Scientist: The target is a BolA protein from Fagaceae: MGSRVVVTRANRIKAKLQSALEATALEIDDVSYQHAGHAAVRASTAEGQSETHFNVKIVSPKFDGQSLLKRHRLVYDALADELHSGLHALSIVANTPQEAEAKAKTQNPIPNK

The starting design is a 68-residue minibinder: QNFPQTPEGIANRRFIREQIARYRRIYREGASRSYVRSLIDDLIEVARDQLEPEEAEEYTREFEAILQ

Backbone model:
């Protein structure tokens, strides 16, 4: 039964990651239609659930000193409510601000002084 | 890198088993093979980096079995 006018899952993910992990940069892409199989696509369009699969790129100071495994865990913990309410899976790229800054310097260096 | 016998290490291994179960579930429910493949590859790479080789290989086998 189909009222769909609520805050999107993407926006809830953004808010939760900003709050729990102090994210300083976020890219969140809904990829449900690209990566879902036939049954999952039907469920997304026919039975009222979309936004089941996301690619998340996140920059957070909370990742400093943390292994990639722990970074994944921190993201999943922050999104536990979403995972229990229709989010199926995440693809995660998780960087510290220092790691993200190093990548940005190769793209757009700041030659002061 | 050796995996310490800490609450953190226990939580990491629990997390890996939770992802094995999750990826198995979404694949059975119709998620595309290529998407599940990419999720698995990410976690296998992390497991190899963070766990003893034998333990990482065990999880790798469990992850690969999902797609069979």

Where do they meet?

Colleague: All the structures and binding outcomes here are predicted, with nothing measured. The binder's first helix lies against a helical patch of the target containing L69, K70, H72, R73 and Y76. Its second helix runs from the target's strand residues H53 and S91 to L68 and L69.

Scientist: What does E8Y do to binding?

Colleague: It is predicted to impair binding severely. E8, in the binder's first helix, forms a salt bridge with target K70, and with tyrosine no reliable bound arrangement emerges. Losing the charge pairing is a plausible cause. The start remains the working design, our basis for comparison.

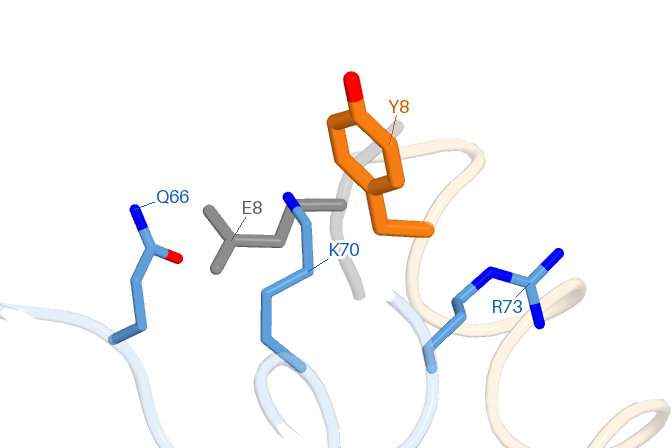
E8Y beside target Q66, K70 and R73, with the old side chain gray, the new one orange and target residues blue. Dashes in these pictures mark polar contacts in a single prediction; the text counts only contacts that most of the models share.

Scientist: Does the D42E variant gain or lose affinity?

Colleague: It gains predicted affinity. In the second helix, D42 only grazes target S91. Glutamate, one carbon longer, packs against S91 and I92 and hydrogen-bonds to S91 and the I92 backbone. That reach apparently outweighs binder S32 losing some contact with target H35. D42E enters the working design.

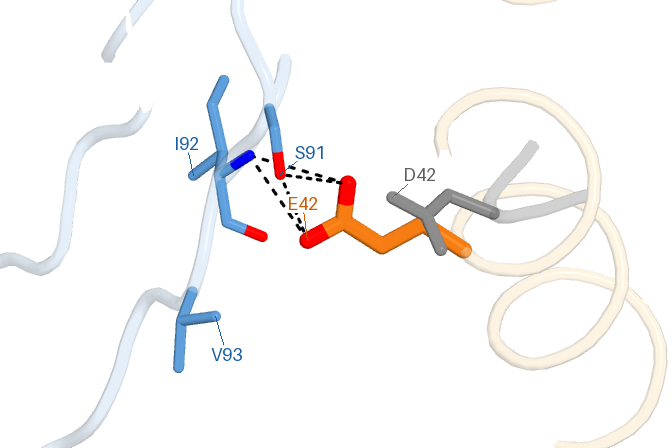
D42E beside target S91, I92 and V93.

Scientist: Would E8Y with L51A hurt how this binder sticks?

Colleague: Yes, it's predicted to hurt badly. Beforehand, E8 pairs with target K70 and R73, and the binder's loop residue L51 rests on target L69. The variant cannot be placed with confidence. E8Y does that alone, so the effect of L51A is unknown.

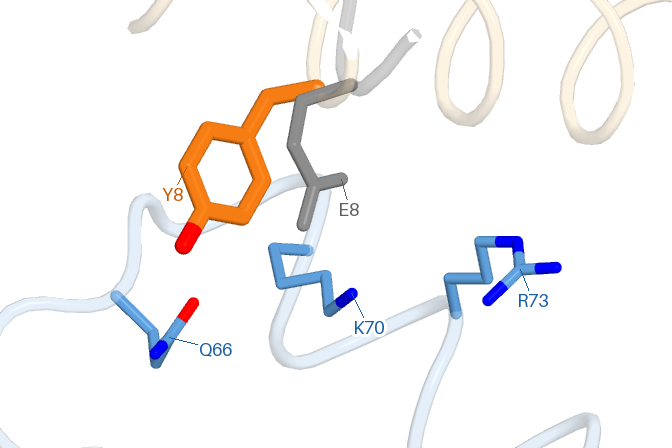
E8Y near target Q66, K70 and R73.

Scientist: Would V46A weaken the binder's grip?

Colleague: No, it should improve it in the model. Valine in the second helix touches target L68 and L69. Alanine keeps L68 and makes a backbone hydrogen bond with L69, which binder A47 now touches too. The smaller side chain may let the helix settle closer. V46A is carried forward.

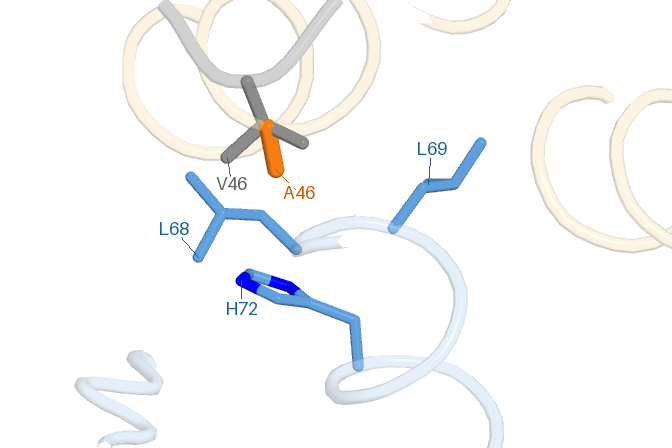
V46A beside target L68, L69 and H72.

Scientist: Will the target be bound less tightly after N12M?

Colleague: Yes, less tightly, by prediction. N12 in the first helix touches target L69 and hydrogen-bonds to R73. Methionine lies against L69, K70 and R73 without that bond, while binder I26 and Y35 lose contacts with target H53. It may shift the binder unfavorably, and N12 stays.

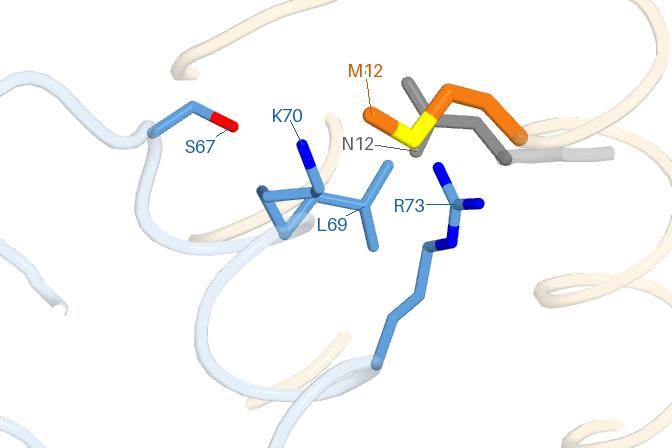
N12M among target S67, L69, K70 and R73.

Scientist: What do Y35M and L39F together do to binding?

Colleague: They are predicted to impair it greatly. In the second helix, methionine keeps Y35's packing against target H35 and H53 but loses the hydrogen bond to H53. Phenylalanine extends position 39's contact from target S91 to A89 and L90, while binder R22 loses packing with Y76 and H88. Neither change can be blamed alone.

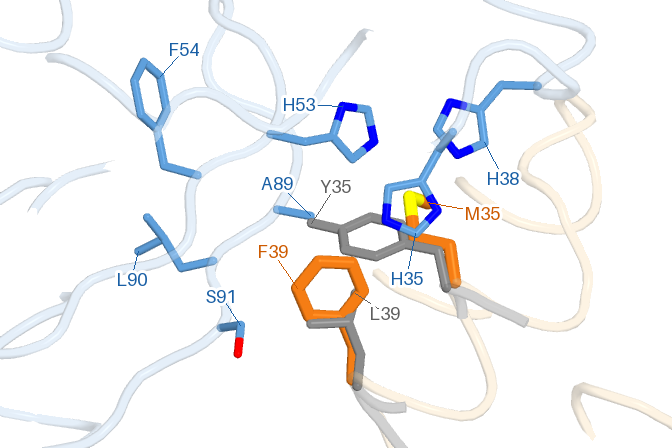
Y35M and L39F near target H35, H53, A89, L90 and S91.

Scientist: Does combining F15M and Q50S gain or lose affinity?

Colleague: It loses predicted affinity. F15 in the first helix nestles among target L69, H72, R73 and Y76, and methionine no longer reaches L69. Serine at loop position 50 gives up target S67 and hydrogen-bonds to the L68 and L69 backbone. The pair is dropped, its separate effects unresolved.

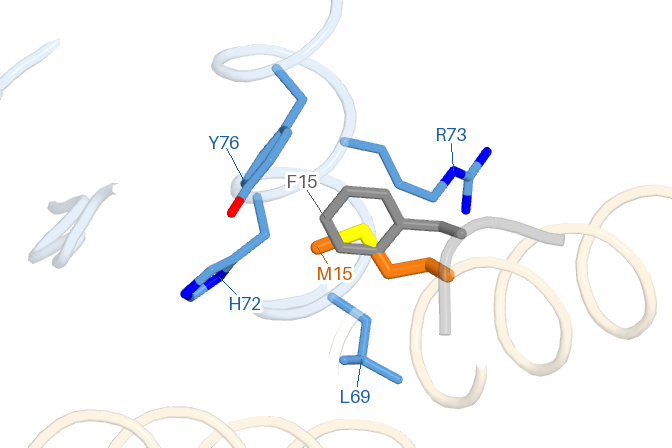
F15M among target L69, H72, R73 and Y76.

Scientist: Would F15I hurt how the binder sticks?

Colleague: Yes, it's predicted to hurt a great deal. With isoleucine replacing the ring that spans that helical patch, no dependable complex emerges. A shorter, branched side chain probably cannot cover the same surface.

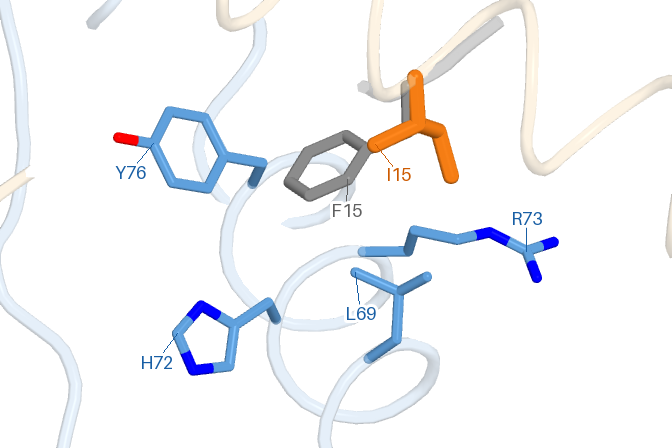
F15I laid onto the earlier design's pose, beside target L69, H72, R73 and Y76.

Scientist: Would S38R with L43M weaken the grip?

Colleague: No, the pair is expected to improve it. In the second helix, S38 has no consistent partner, whereas arginine packs against and hydrogen-bonds to target S91. L43 only brushes target L69 and H72, whereas methionine settles against L69. Binder Y35 also trades its hydrogen bond to target H53 for bonds to the F54 and S91 backbone. Longer reach may help at either position, and both changes join the working design.

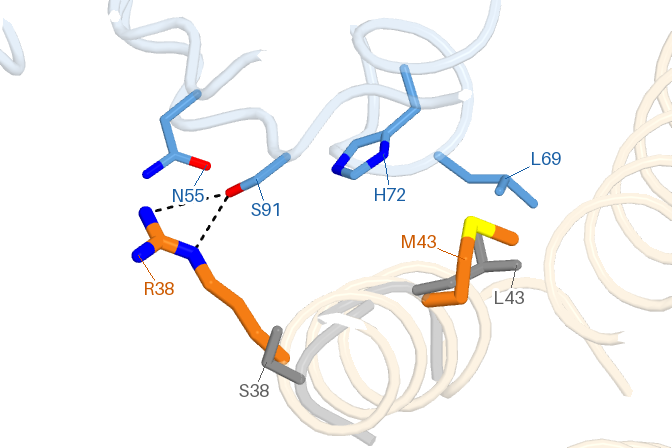
S38R and L43M near target N55, L69, H72 and S91.

Scientist: Will the target be bound less tightly after N12K?

Colleague: No, about equally tightly in the prediction. Lysine keeps the contact with target L69 and loses the hydrogen bond to R73. That bond therefore seems dispensable, and its loss alone cannot explain N12M. The working design keeps N12.

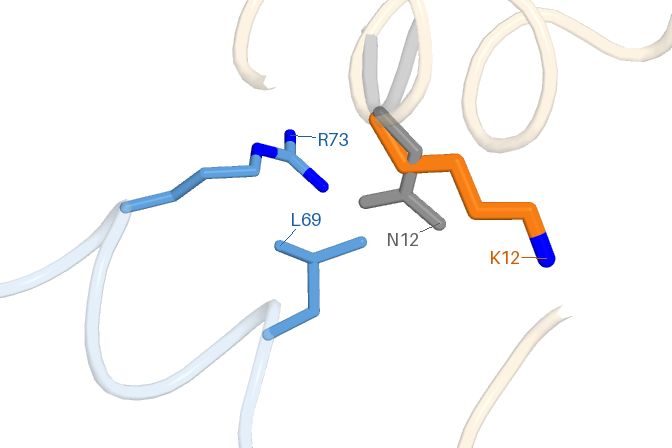
N12K beside target L69 and R73.

Scientist: What does Y35E do to binding?

Colleague: It impairs predicted binding. Tyrosine lies against target V31, H53 and S91 and bonds to the strand backbone. Glutamate touches only target H35, presumably lacking the ring's breadth and the hydroxyl's ability to donate a hydrogen bond.

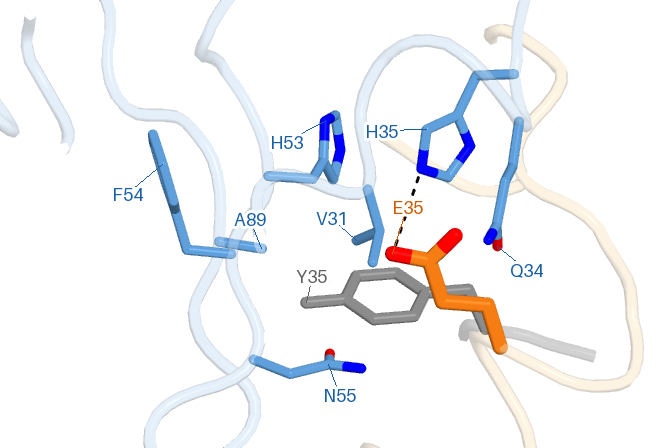
Y35E near target V31, H35, H53 and F54.

Scientist: Does the variant with R38Y and E42M gain or lose affinity?

Colleague: It loses affinity in the model. Both new side chains touch target S91, and methionine also meets H72 and I92, but the hydrogen bonds from these positions to S91 and the I92 backbone vanish. This strand seems to prefer polar partners, though neither change is isolated.

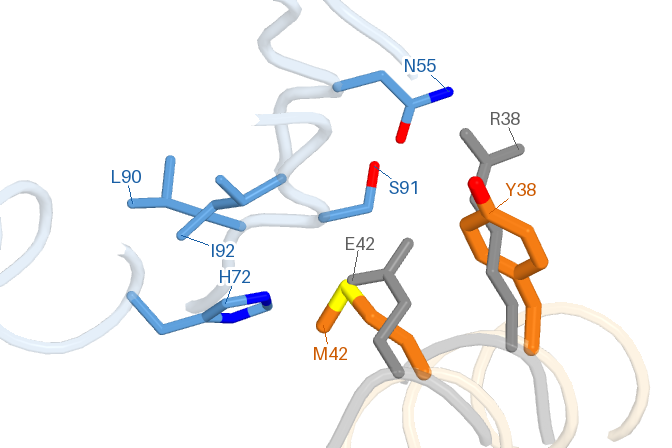
R38Y and E42M near target H72, S91 and I92.

Scientist: Would E29T hurt how the binder sticks?

Colleague: No, no real effect is predicted. E29, at the end of the first helix, only skims target H88, and threonine makes no lasting contact. There seems little to lose here, and E29 stays.

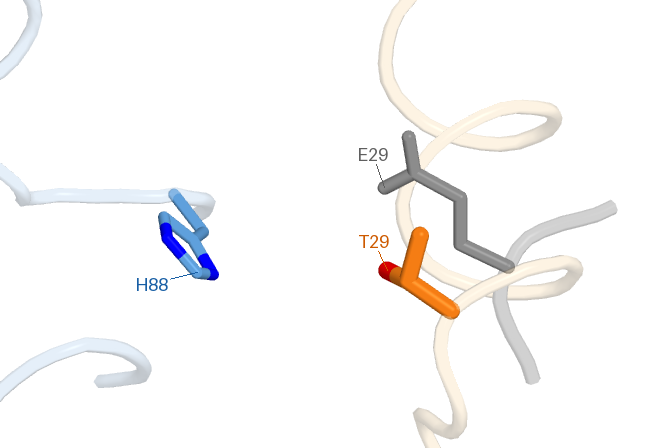
E29T near target H88.

Scientist: Would S32T weaken the grip?

Colleague: No, binding is expected to hold steady. Either side chain in this binder loop just grazes target Q34. Contacts shift around binder M43 and D49 without evident benefit, so S32 stays.

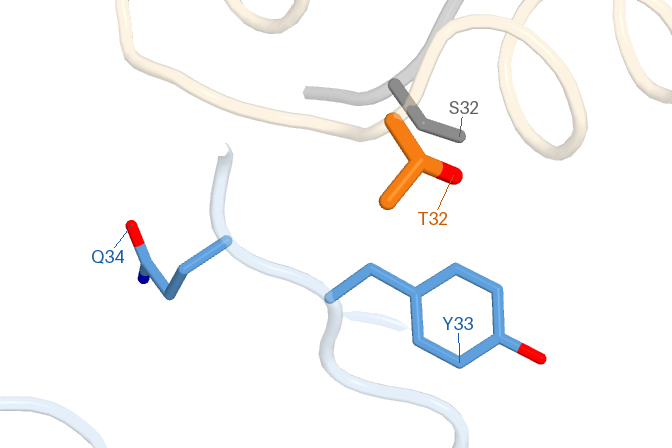
S32T beside target Y33 and Q34.

Scientist: Will the target be bound less tightly after N12A with R38K?

Colleague: No, predicted binding is about as tight. Alanine scarcely reaches target L69 and R73, and lysine still lies against S91. The hydrogen bonds from both positions disappear, so they look optional, although new contacts from binder M43 and D49 could compensate. Neither change is kept.

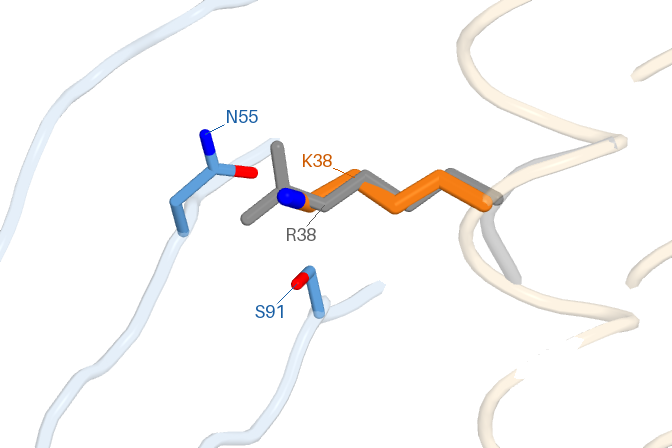
R38K beside target N55 and S91.

Scientist: What do I16T and L39F together do to binding?

Colleague: They sharply impair predicted binding. In the first helix, threonine nearly loses I16's contact with target L69. Phenylalanine again spreads from target S91 to A89 and L90, while binder Y35 loses its bonds to the strand backbone. Both variants containing L39F fare very poorly, which suggests crowding, but it never appears alone.

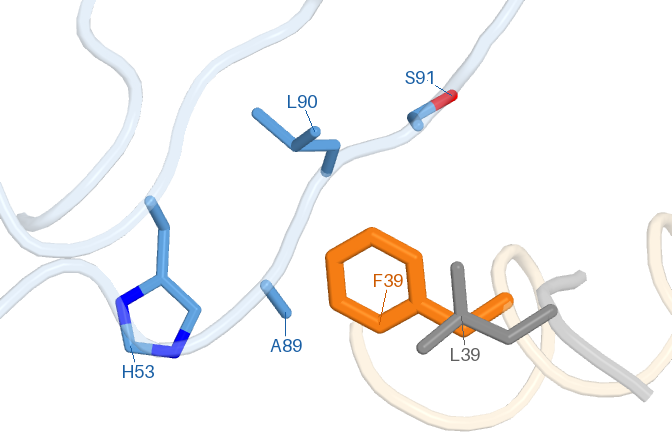
L39F among target H53, A89, L90 and S91.

Scientist: Does L39S gain or lose affinity?

Colleague: It loses a great deal of predicted affinity. Leucine sits against target S91, which serine hardly reaches. Binder R38 also loses packing there, and F15 and M43 lose target L69. Leucine's nonpolar bulk may help seat both helices.

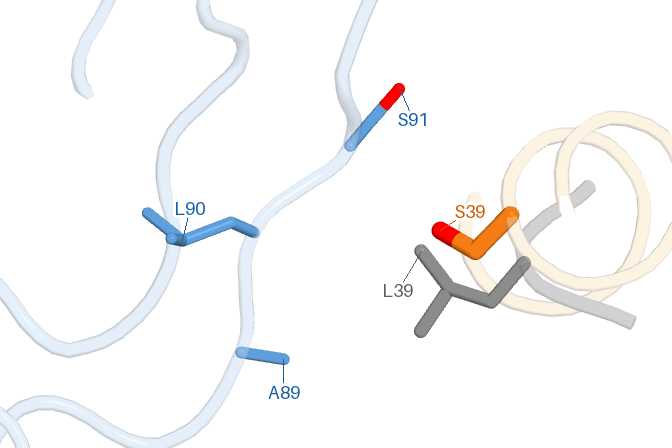
L39S beside target A89, L90 and S91.

Scientist: Would I26V hurt how the binder sticks?

Colleague: No, the prediction is essentially unchanged. I26 in the first helix lightly brushes target H53, H88 and A89, while valine rests against H88. This edge appears to tolerate the trim, but I26 stays.

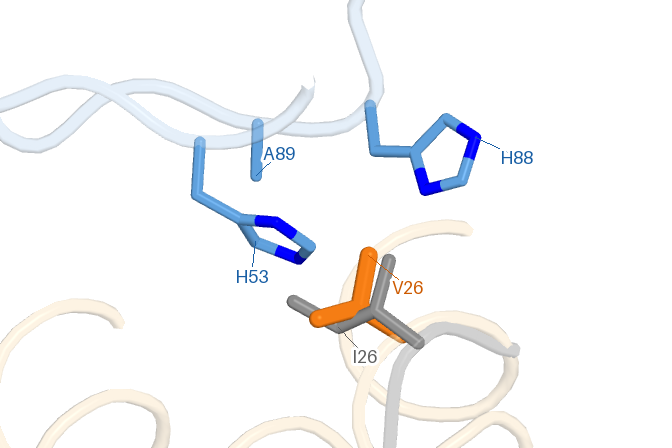
I26V near target H53, H88 and A89.

Scientist: Would R22F weaken the grip?

Colleague: Yes, it is expected to weaken it greatly. R22 in the first helix lies along target Y76 and A89 and hydrogen-bonds to the H88 backbone. Phenylalanine touches Y76, L83 and H88 but cannot make that bond, and binder R38 and M43 lose packing. Arginine's polar tip may help align the binder.

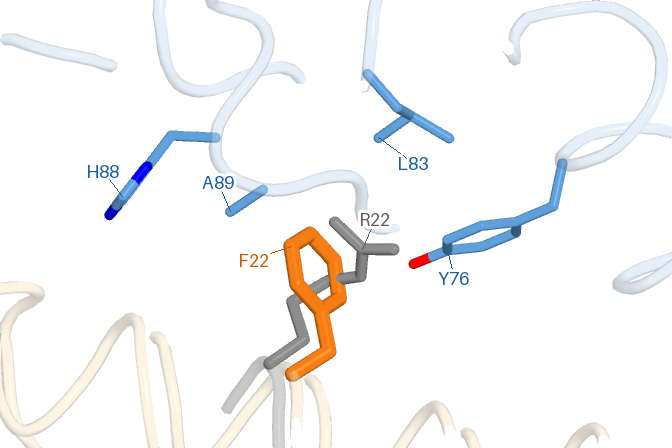
R22F among target Y76, L83, H88 and A89.

Scientist: Which design comes out best overall?

Colleague: The one carrying S38R, D42E, L43M and V46A, which has a confidently modelled interface and is predicted to bind far better than the start: QNFPQTPEGIANRRFIREQIARYRRIYREGASRSYVRRLIDEMIEAARDQLEPEEAEEYTREFEAILQ

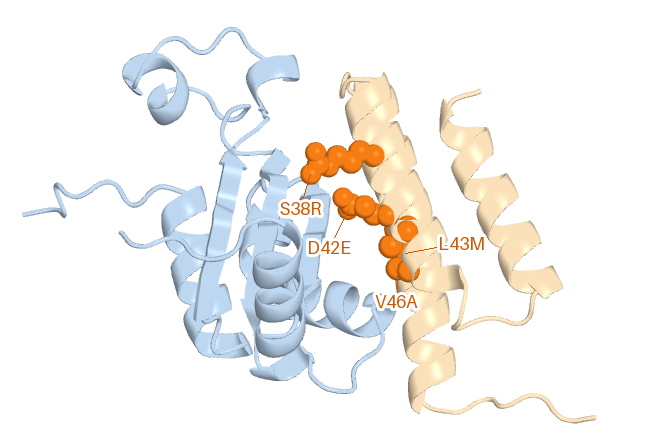
The final complex, with the target pale blue, the binder pale orange and side chains that differ from the start as orange spheres.

Scientist: So what does this target want from a binder?

Colleague: On the binder's first helix, the predictions favor an acid at 8 facing target K70 and R73, phenylalanine at 15 across the helical patch, and arginine at 22 reaching the H88 backbone. On the second, they favor tyrosine at 35, leucine at 39 and glutamate at 42 against the target's strands, with a small alanine at 46 beside L68 and L69. Arginine at 38 and methionine at 43 are favored as a pair.

Binder positions 26, 29 and 32 tolerate the changes tried, and 12 accepts lysine but fares worse with methionine. The predictions argue against tyrosine at 8, removing the rings at 15 or 35, serine or probably phenylalanine at 39, and trading hydrogen bonds for packing alone at 22, or at 38 and 42 together.